# Antibody loop swaps against an SCP-2 family sterol carrier protein

The antibody Fv covers a mixed surface on its target, an SCP-2 family sterol carrier protein from an Oceanospirillaceae bacterium. VH lies over aspartate-bearing loops and a strand, while VL meets a helical patch of methionine and phenylalanine.

Target sequence: MAVADIMSRLAGAFNADAADDLEATFQFKIDGDDDFYISIADENCTAAVGEHDDPDITMIMDVDTLTAIVSGELDGMQAFMTGRLQAEGDVMLGTRIGQLFDLD

Starting Fv: VH: QVQLVQSGAEVKKPGASVKVSCKASGYNFTKHSINWVRQATGQGLEWMGWMFPKRGRSGYAQKFQGRVTMTRNTSISTAYMELSSLRSEDTAVYYCARLTLLDRNYGPGVLDVWGQGTTVTVSS VL: QSVLTQPPSVSAAPGQKVTISCSGSSSKLEDNLFYWYQQLPGTAPKLLIYSNNKRPSGIPDRFSGSKSGTSATLGITGLQTGDEADYYCGTWYYDDNLGLVFGGGTKLTVL

Predicted complex (target, then binder):
């Protein structure tokens, strides 16, 4: 699954009710494909290709790991604990992804 | 050089609160969470929680939920841990430690730099 | 029960080899990455091994780590009196919340 398709799927799965007053930028650094980021503010979600200049959390993984997480084949917390997903910055913010995005 | 310097020893009575400070230098304080770990005399290490300085967001080990608050003042690069309703079993050395990623392709972050520790004694 | 269990103590003579075990109690740990910390008397812990078997800069190669299933092992060869310390394993562990858990620690005595 290409990053462009993954970005579209994440944007479509956004659960605005779970966001409350969250303001955060999630940077995804993807080995073997484009980097992208997701910004959440005012219960809205936007996605863009590239690097944000001040993300709250940076998540690092290969495209196969990202695909498996988005498809629900791989638990994101398990990926983190086993080292398939690395995080810098506000690491615990990543625990909110399952609430913020209905990925099954 | 990366350094975490903690406030001095504290003696408290049961029921009181303690607030330990942890001043960071030598790196961008807002880019790394600060974790708090305690160690009772002759005992092992016990993780208490973490705080991300940029937003002040924190998460606590379940054992301390409701008694601990972790905060910061970014203008002076200082993290704080406050523990309330102290009991004798809270007597311990309290450490702050920086979470960082040593190698992009390996694992979750690690506690690479630790403060010197702050002894808190709770006595009746 | 403890998530990570270590023997309370081990001992060996200078120049010898010792291993310190760290046993995980849950199958959730089977693919987890393990960490080792050294705590010299009267000091803060220091990172010794990360991600099962990696050494940070400045840690000599006589310290090694390995993992099999839910268990991790720290190896120390060429023991020196300065290695006398407490050694803790650790891992990120998810139950209801994500957190860092430590083993109970192993006191190494160099005789």

Numbering is sequential along each chain, without an antibody scheme. All structures and outcomes here are computed predictions, untested by experiment.

## Design 1: VH F52->K, VH G107->Y

VH F52 rests on target G89 and D90, and the VH G107 backbone hydrogen-bonds to target Q86. The swaps bring a large predicted loss against the starting Fv, which remains the incumbent. No reliable pose emerges, leaving the cause open.

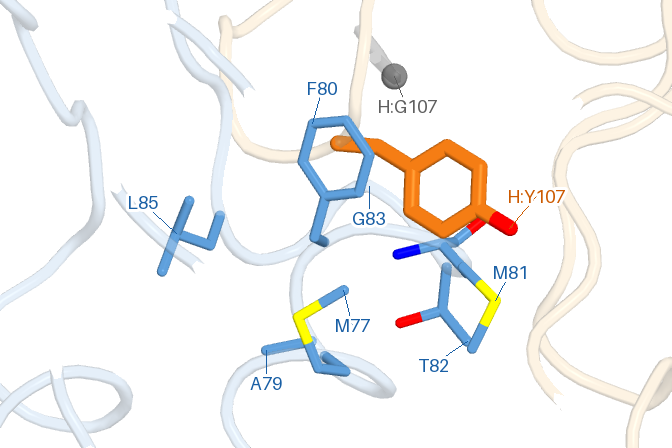
VH G107->Y overlaid on the incumbent's pose, with the old residue gray, the new one orange, and target residues including F80, M81 and G83 blue. In every panel, a dashed line is a polar contact in that particular model; the discussion ignores those that don't recur across predictions.

## Design 2: VH F52->K, VH R104->E

The same lysine swap accompanies a charge reversal at VH R104, which touches target I60 and bonds through its backbone to Q86. The modelled interface deteriorates sharply. Placement is uncertain, although glutamate may suit this acidic surface poorly.

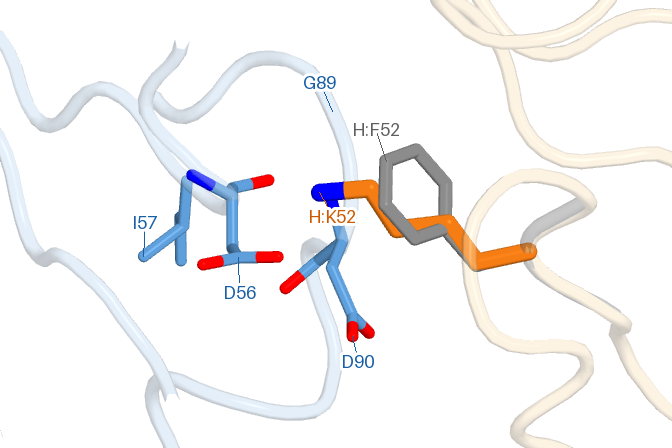
VH F52->K overlaid on the incumbent's pose, near target D56, G89 and D90.

## Design 3: VH R57->I, VH R104->L

Aliphatic residues replace VH R57, which salt-bridges target D90 and touches L93, and VH R104, beside target I60 and Q86. The design underperforms badly in silico. Its contacts are unresolved, but removing positive charge plausibly weakens the predicted attraction.

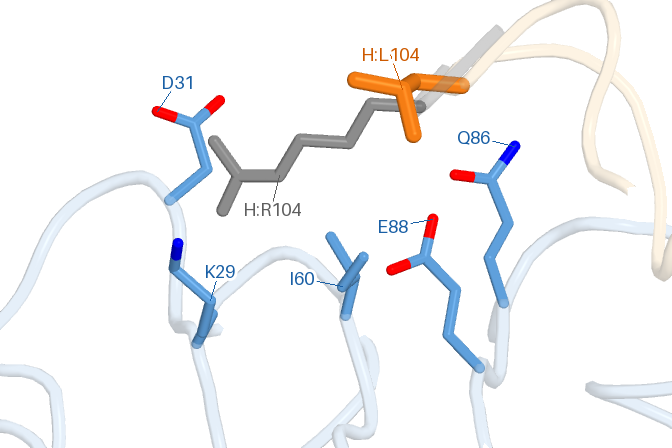
VH R104->L with target K29, I60, Q86 and E88.

## Design 4: VH Y106->N, VL W92->K, VL L98->M

The VH Y106 backbone bonds to target Q86, VL W92 meets target F80, and VL L98 covers target M77, F80 and M81. The predicted effect is strongly negative. Without a dependable pose, a penalty for lysine in this nonpolar patch is only a conjecture.

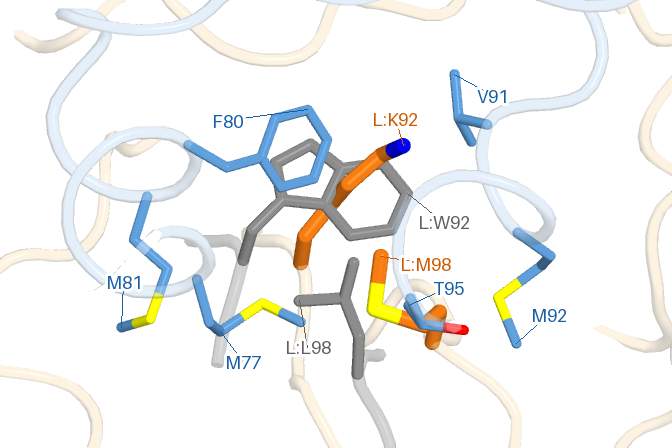
VL L98->M and W92->K with target M77, F80, M81 and M92.

## Design 5: VH R57->F, VL Y94->V, VL L98->W

VH R57 pairs with target D90, while VL Y94 and L98 share target M77 and M81. A predicted loss follows. The Fv cannot be placed confidently, so the effects of lost charge and altered bulk remain unclear.

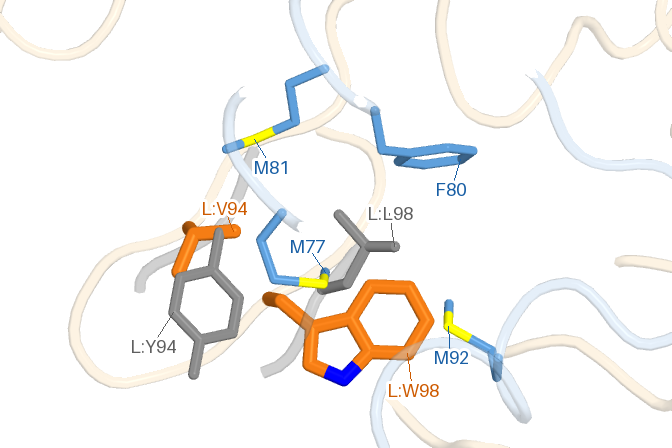
VL L98->W and Y94->V overlaid on the incumbent's pose, near target M77, F80 and M81.

## Design 6: VH F52->T, VH Y106->R

These swaps remove rings from VH F52, against target G89 and D90, and VH Y106, backbone-bonded to target Q86. The prediction is essentially unchanged, and the incumbent stays. Threonine keeps the phenylalanine's partners, and arginine hydrogen-bonds to the target R84 backbone. Losing the VL L33 bond to target M81 and VL W92 packing on target F80 may offset that addition.

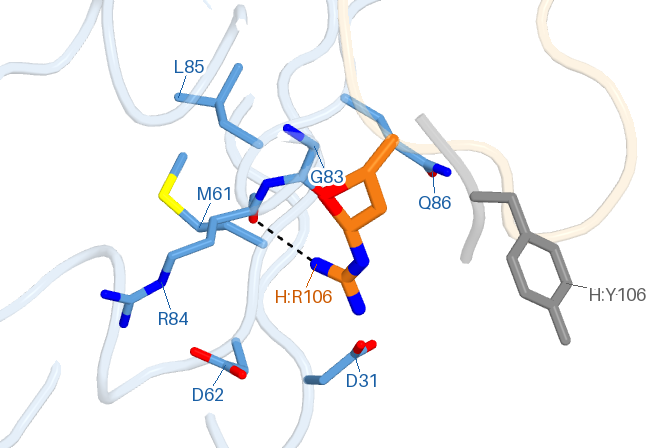
VH Y106->R with target G83, R84 and Q86.

## Design 7: VH L101->N, VL Y93->R

VH L101 lies against target Q86 and E88, whereas VL Y93 only grazes target M81. The design roughly ties in silico and is not retained. Asparagine bonds to the target A87 backbone and arginine stays peripheral. The VL contacts lost in design 6 disappear again, perhaps cancelling any benefit.

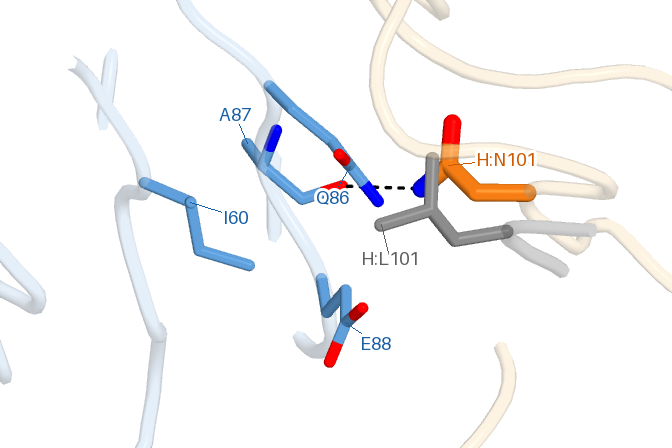
VH L101->N with target Q86, A87 and E88.

## Design 8: VH F52->L, VH R104->S, VH G107->A

VH F52 covers target G89 and D90, and the backbones of VH R104 and G107 engage target Q86. The modelled interface deteriorates. The pose is too uncertain to show why.

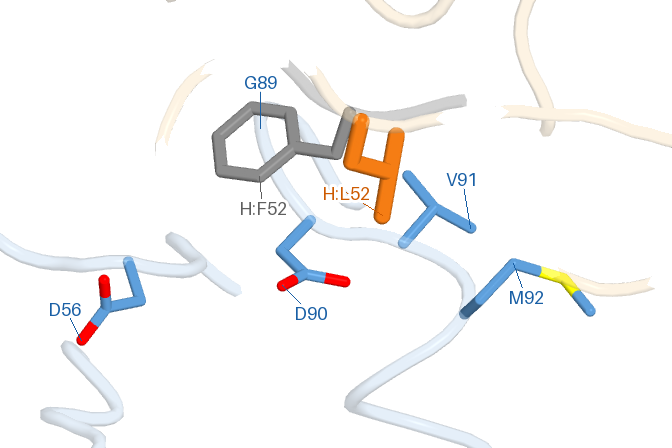
VH F52->L with target D56, G89 and D90.

## Design 9: VH F52->N, VH R55->L, VH P108->L

Besides VH F52 on the target G89–D90 loop, the swaps affect VH R55, salt-bridged to target D56, and VH P108, against target F80. The predicted loss is large. No trustworthy pose results, though removing a partner for target D56 could contribute.

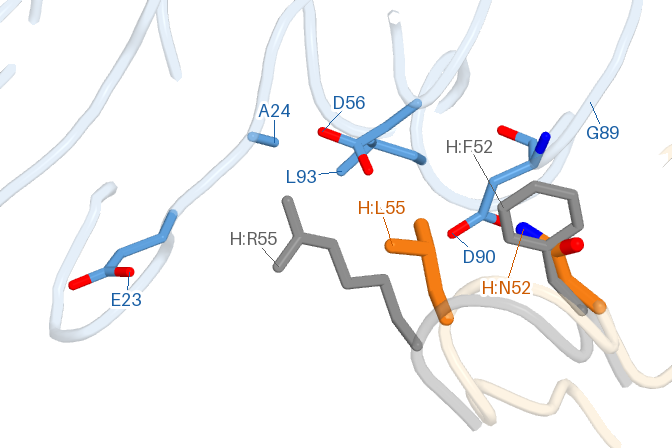
VH F52->N and R55->L with target E23, D56 and D90.

## Design 10: VH R57->N, VH P108->T

VH R57 contacts target D90 and L93, and VH P108 leans on target F80. The modelled interface improves greatly, making this design the incumbent. Asparagine hydrogen-bonds to target D90, and threonine touches target F80 and M81. Salt bridges form from VH R55 to target D90 and from VH R104 to target E88, while VL W92 reaches target M92. Replacing proline may let CDR-H3 settle better, but neither swap is tested alone.

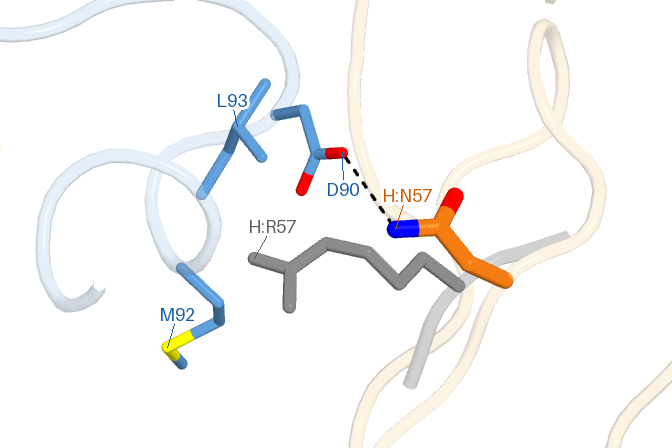
VH R57->N with target D90, M92 and L93.

## Design 11: VH N57->R, VH Y106->G, VL L100->I

In the incumbent, VH N57 bonds to target D90, VH Y106 bonds to the target T82 backbone and touches G83, and VL L100 has no stable partner. The design outperforms it in silico, and all three swaps carry forward.

Arginine takes back the target D90 salt bridge from VH R55, and the VH G106 and D103 backbones bond to target Q86. Glycine's flexibility may help the loop follow the strand. Because arginine returns successfully, VH T108 seems the likelier source of the previous gain.

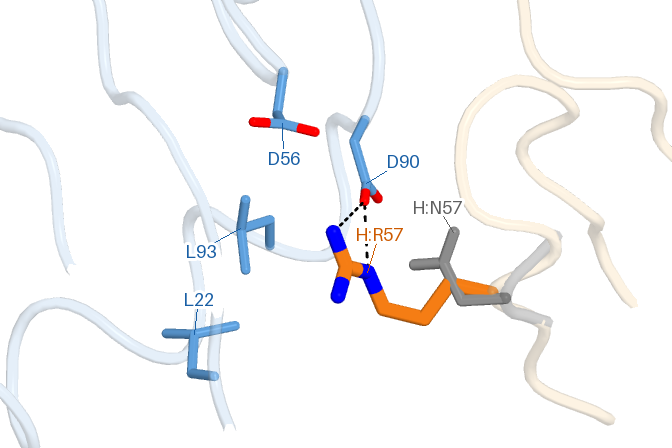
VH N57->R with target D56, D90 and L93.

## Design 12: VH N105->S, VH G109->S, VL N97->D

VH N105 brushes target Q86, while VH G109 and VL N97 make no persistent contact. The predicted effect is positive, and the design becomes the incumbent. VH S109 hydrogen-bonds to the target A87 backbone, and the other new residues remain marginal. A small hydroxyl group extending the hold along the strand is a plausible, though unisolated, explanation.

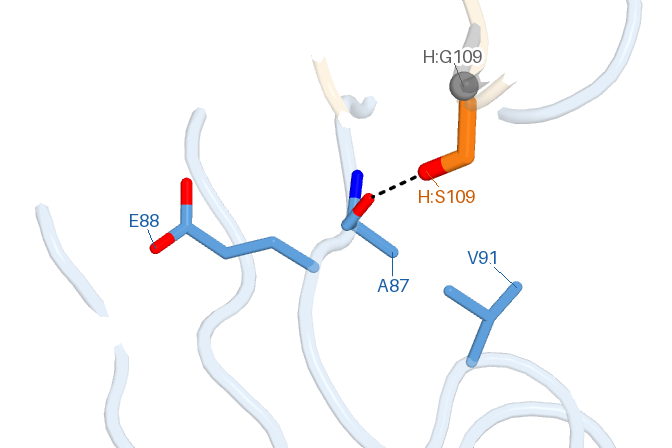
VH G109->S with target A87, E88 and V91.

## Design 13: VH R104->Y, VH G107->Q, VH S109->A

VH R104 bridges to target E88 and touches K29 and I60, while VH G107 and S109 bond to target Q86 and A87, respectively. The result is a predicted loss. Tyrosine offers target E88 a neutral hydrogen bond, and glutamine and alanine make only glancing contact, suggesting a looser fit to the strand.

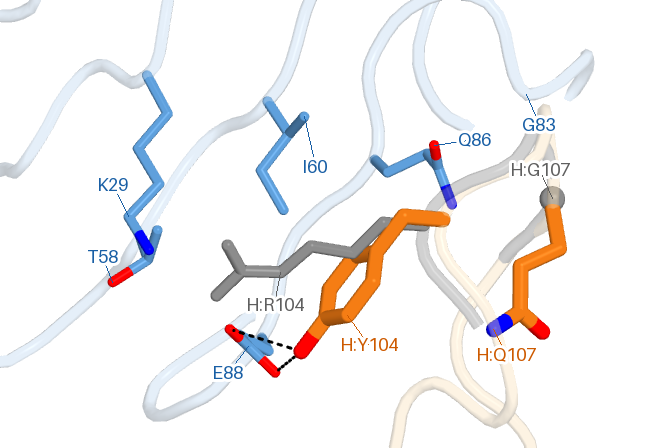
VH R104->Y and G107->Q with target I60, Q86 and E88.

## Design 14: VL N32->I, VL W92->V

VL N32 sits against target M81, and VL W92 spans target F80 and M92. This pair underperforms in silico. Isoleucine keeps target M81, but valine reaches only target F80, probably because it is too small to span the patch.

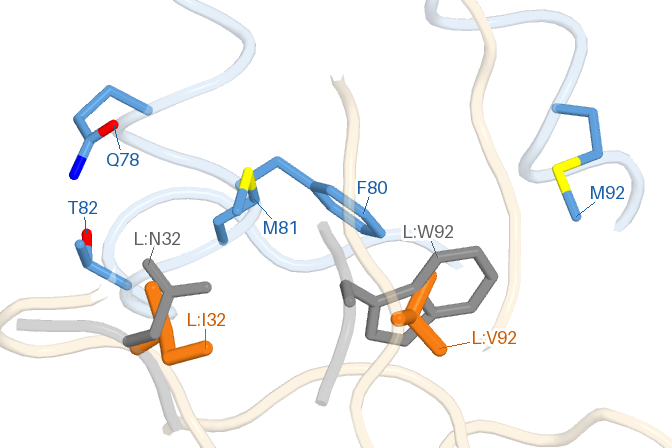
VL W92->V and N32->I with target F80, M81 and M92.

## Design 15: VH D103->S, VH G107->N, VL N32->Y

The VH D103 and G107 backbones bond to target Q86, and VL N32 touches target M81. The predicted effect is negative. Tyrosine preserves the methionine contact, but those backbone bonds vanish, possibly because CDR-H3 changes shape.

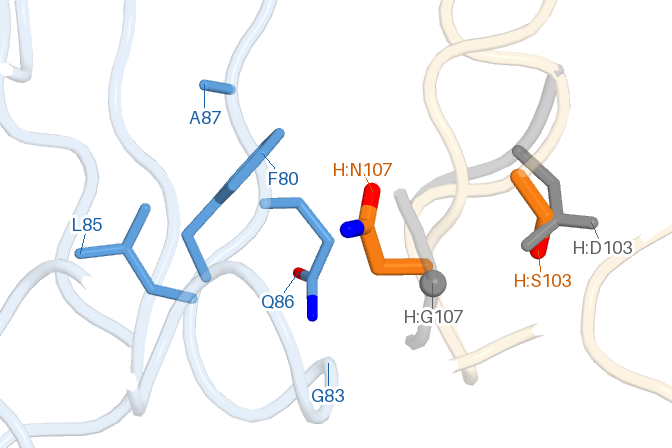
VH G107->N and D103->S with target G83, L85 and Q86.

## Design 16: VH F52->R, VH R57->M, VH R104->F

VH F52 lies on target G89 and D90, while VH R57 and R104 pair with target D90 and E88, respectively. The modelled interface deteriorates severely. The new arginine bonds to the target D56 backbone, but methionine keeps only target L93 and phenylalanine only target I60. The missing salt bridges likely outweigh the added bond.

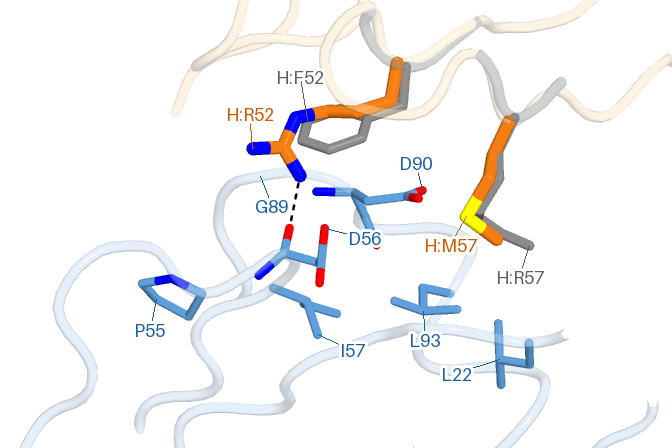
VH F52->R and R57->M with target D56, D90 and L93.

## Design 17: VH K54->H, VH G106->T, VH S109->I

VH K54 salt-bridges target D54 and D56, while VH G106 and S109 bond to target Q86 and A87. A large predicted loss results. Histidine and threonine hardly reach the target, and isoleucine trades serine's bond for packing against target F80 and V91. Shorter and mostly neutral, histidine is probably a poor substitute for lysine, though the lost strand bonds may matter too.

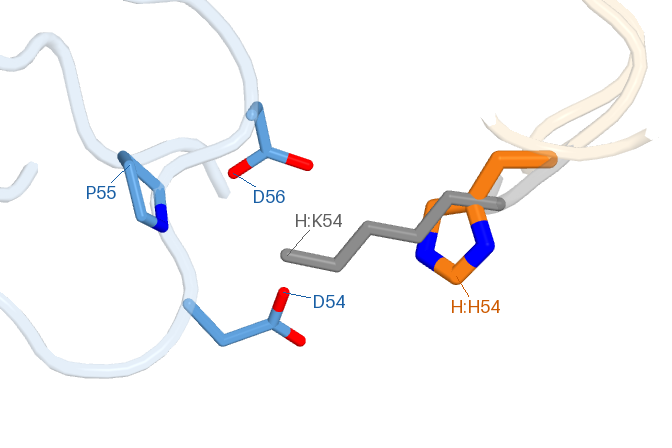
VH K54->H with target D54, P55 and D56.

## Design 18: VH G106->Y, VH S109->G

VH G106 and S109, bonded to target Q86 and A87, revert to their starting identities. The design underperforms the incumbent in silico. Tyrosine rests on target G83 and neither position keeps its bond, which supports the pair's value without separating their contributions.

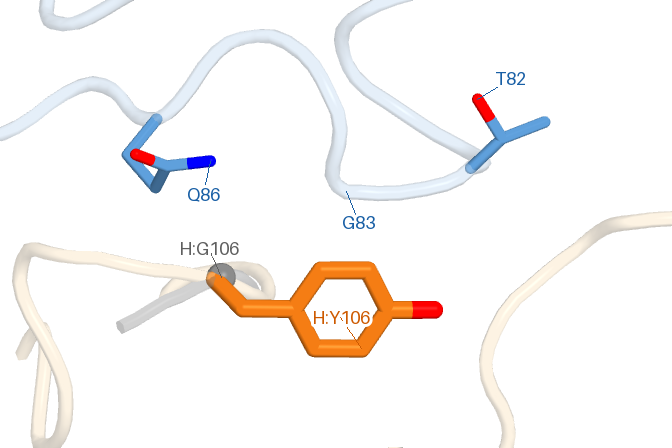
VH G106->Y with target T82, G83 and Q86.

## The final Fv and what the target favors

Design 12 is the best overall, with a confidently modelled interface and a large predicted gain over the start. It carries VH N105->S, Y106->G, P108->T and G109->S, plus VL N97->D and L100->I.

Final Fv: VH: QVQLVQSGAEVKKPGASVKVSCKASGYNFTKHSINWVRQATGQGLEWMGWMFPKRGRSGYAQKFQGRVTMTRNTSISTAYMELSSLRSEDTAVYYCARLTLLDRSGGTSVLDVWGQGTTVTVSS VL: QSVLTQPPSVSAAPGQKVTISCSGSSSKLEDNLFYWYQQLPGTAPKLLIYSNNKRPSGIPDRFSGSKSGTSATLGITGLQTGDEADYYCGTWYYDDDLGIVFGGGTKLTVL

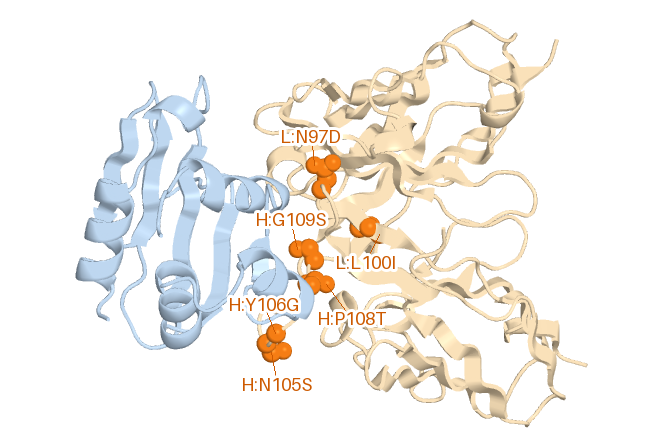
The final complex, with the target pale blue, the Fv pale orange and side chains that differ from the start as orange spheres.

The predictions favor long, positive side chains facing the target's acids: VH K31 and K54 at target D54, VH K54 and R55 at target D56, and VH R104 at target E88. Target D90 accepts arginine or asparagine at VH 57. Along the target Q86–A87 strand, they favor a compact CDR-H3, with glycine at VH 106 and 107 for backbone bonding, threonine at VH 108 beside target M81, and serine at VH 109. The nonpolar patch of target M77, F80, M81 and M92 suits the aromatic and aliphatic cover of VL W92, Y94 and L98.

The predictions disfavor hydrophobic replacements for the interface arginines, side chains at VH 107, and a small or charged residue at VL 92. Every design combines swaps, so these preferences at single positions remain inferences.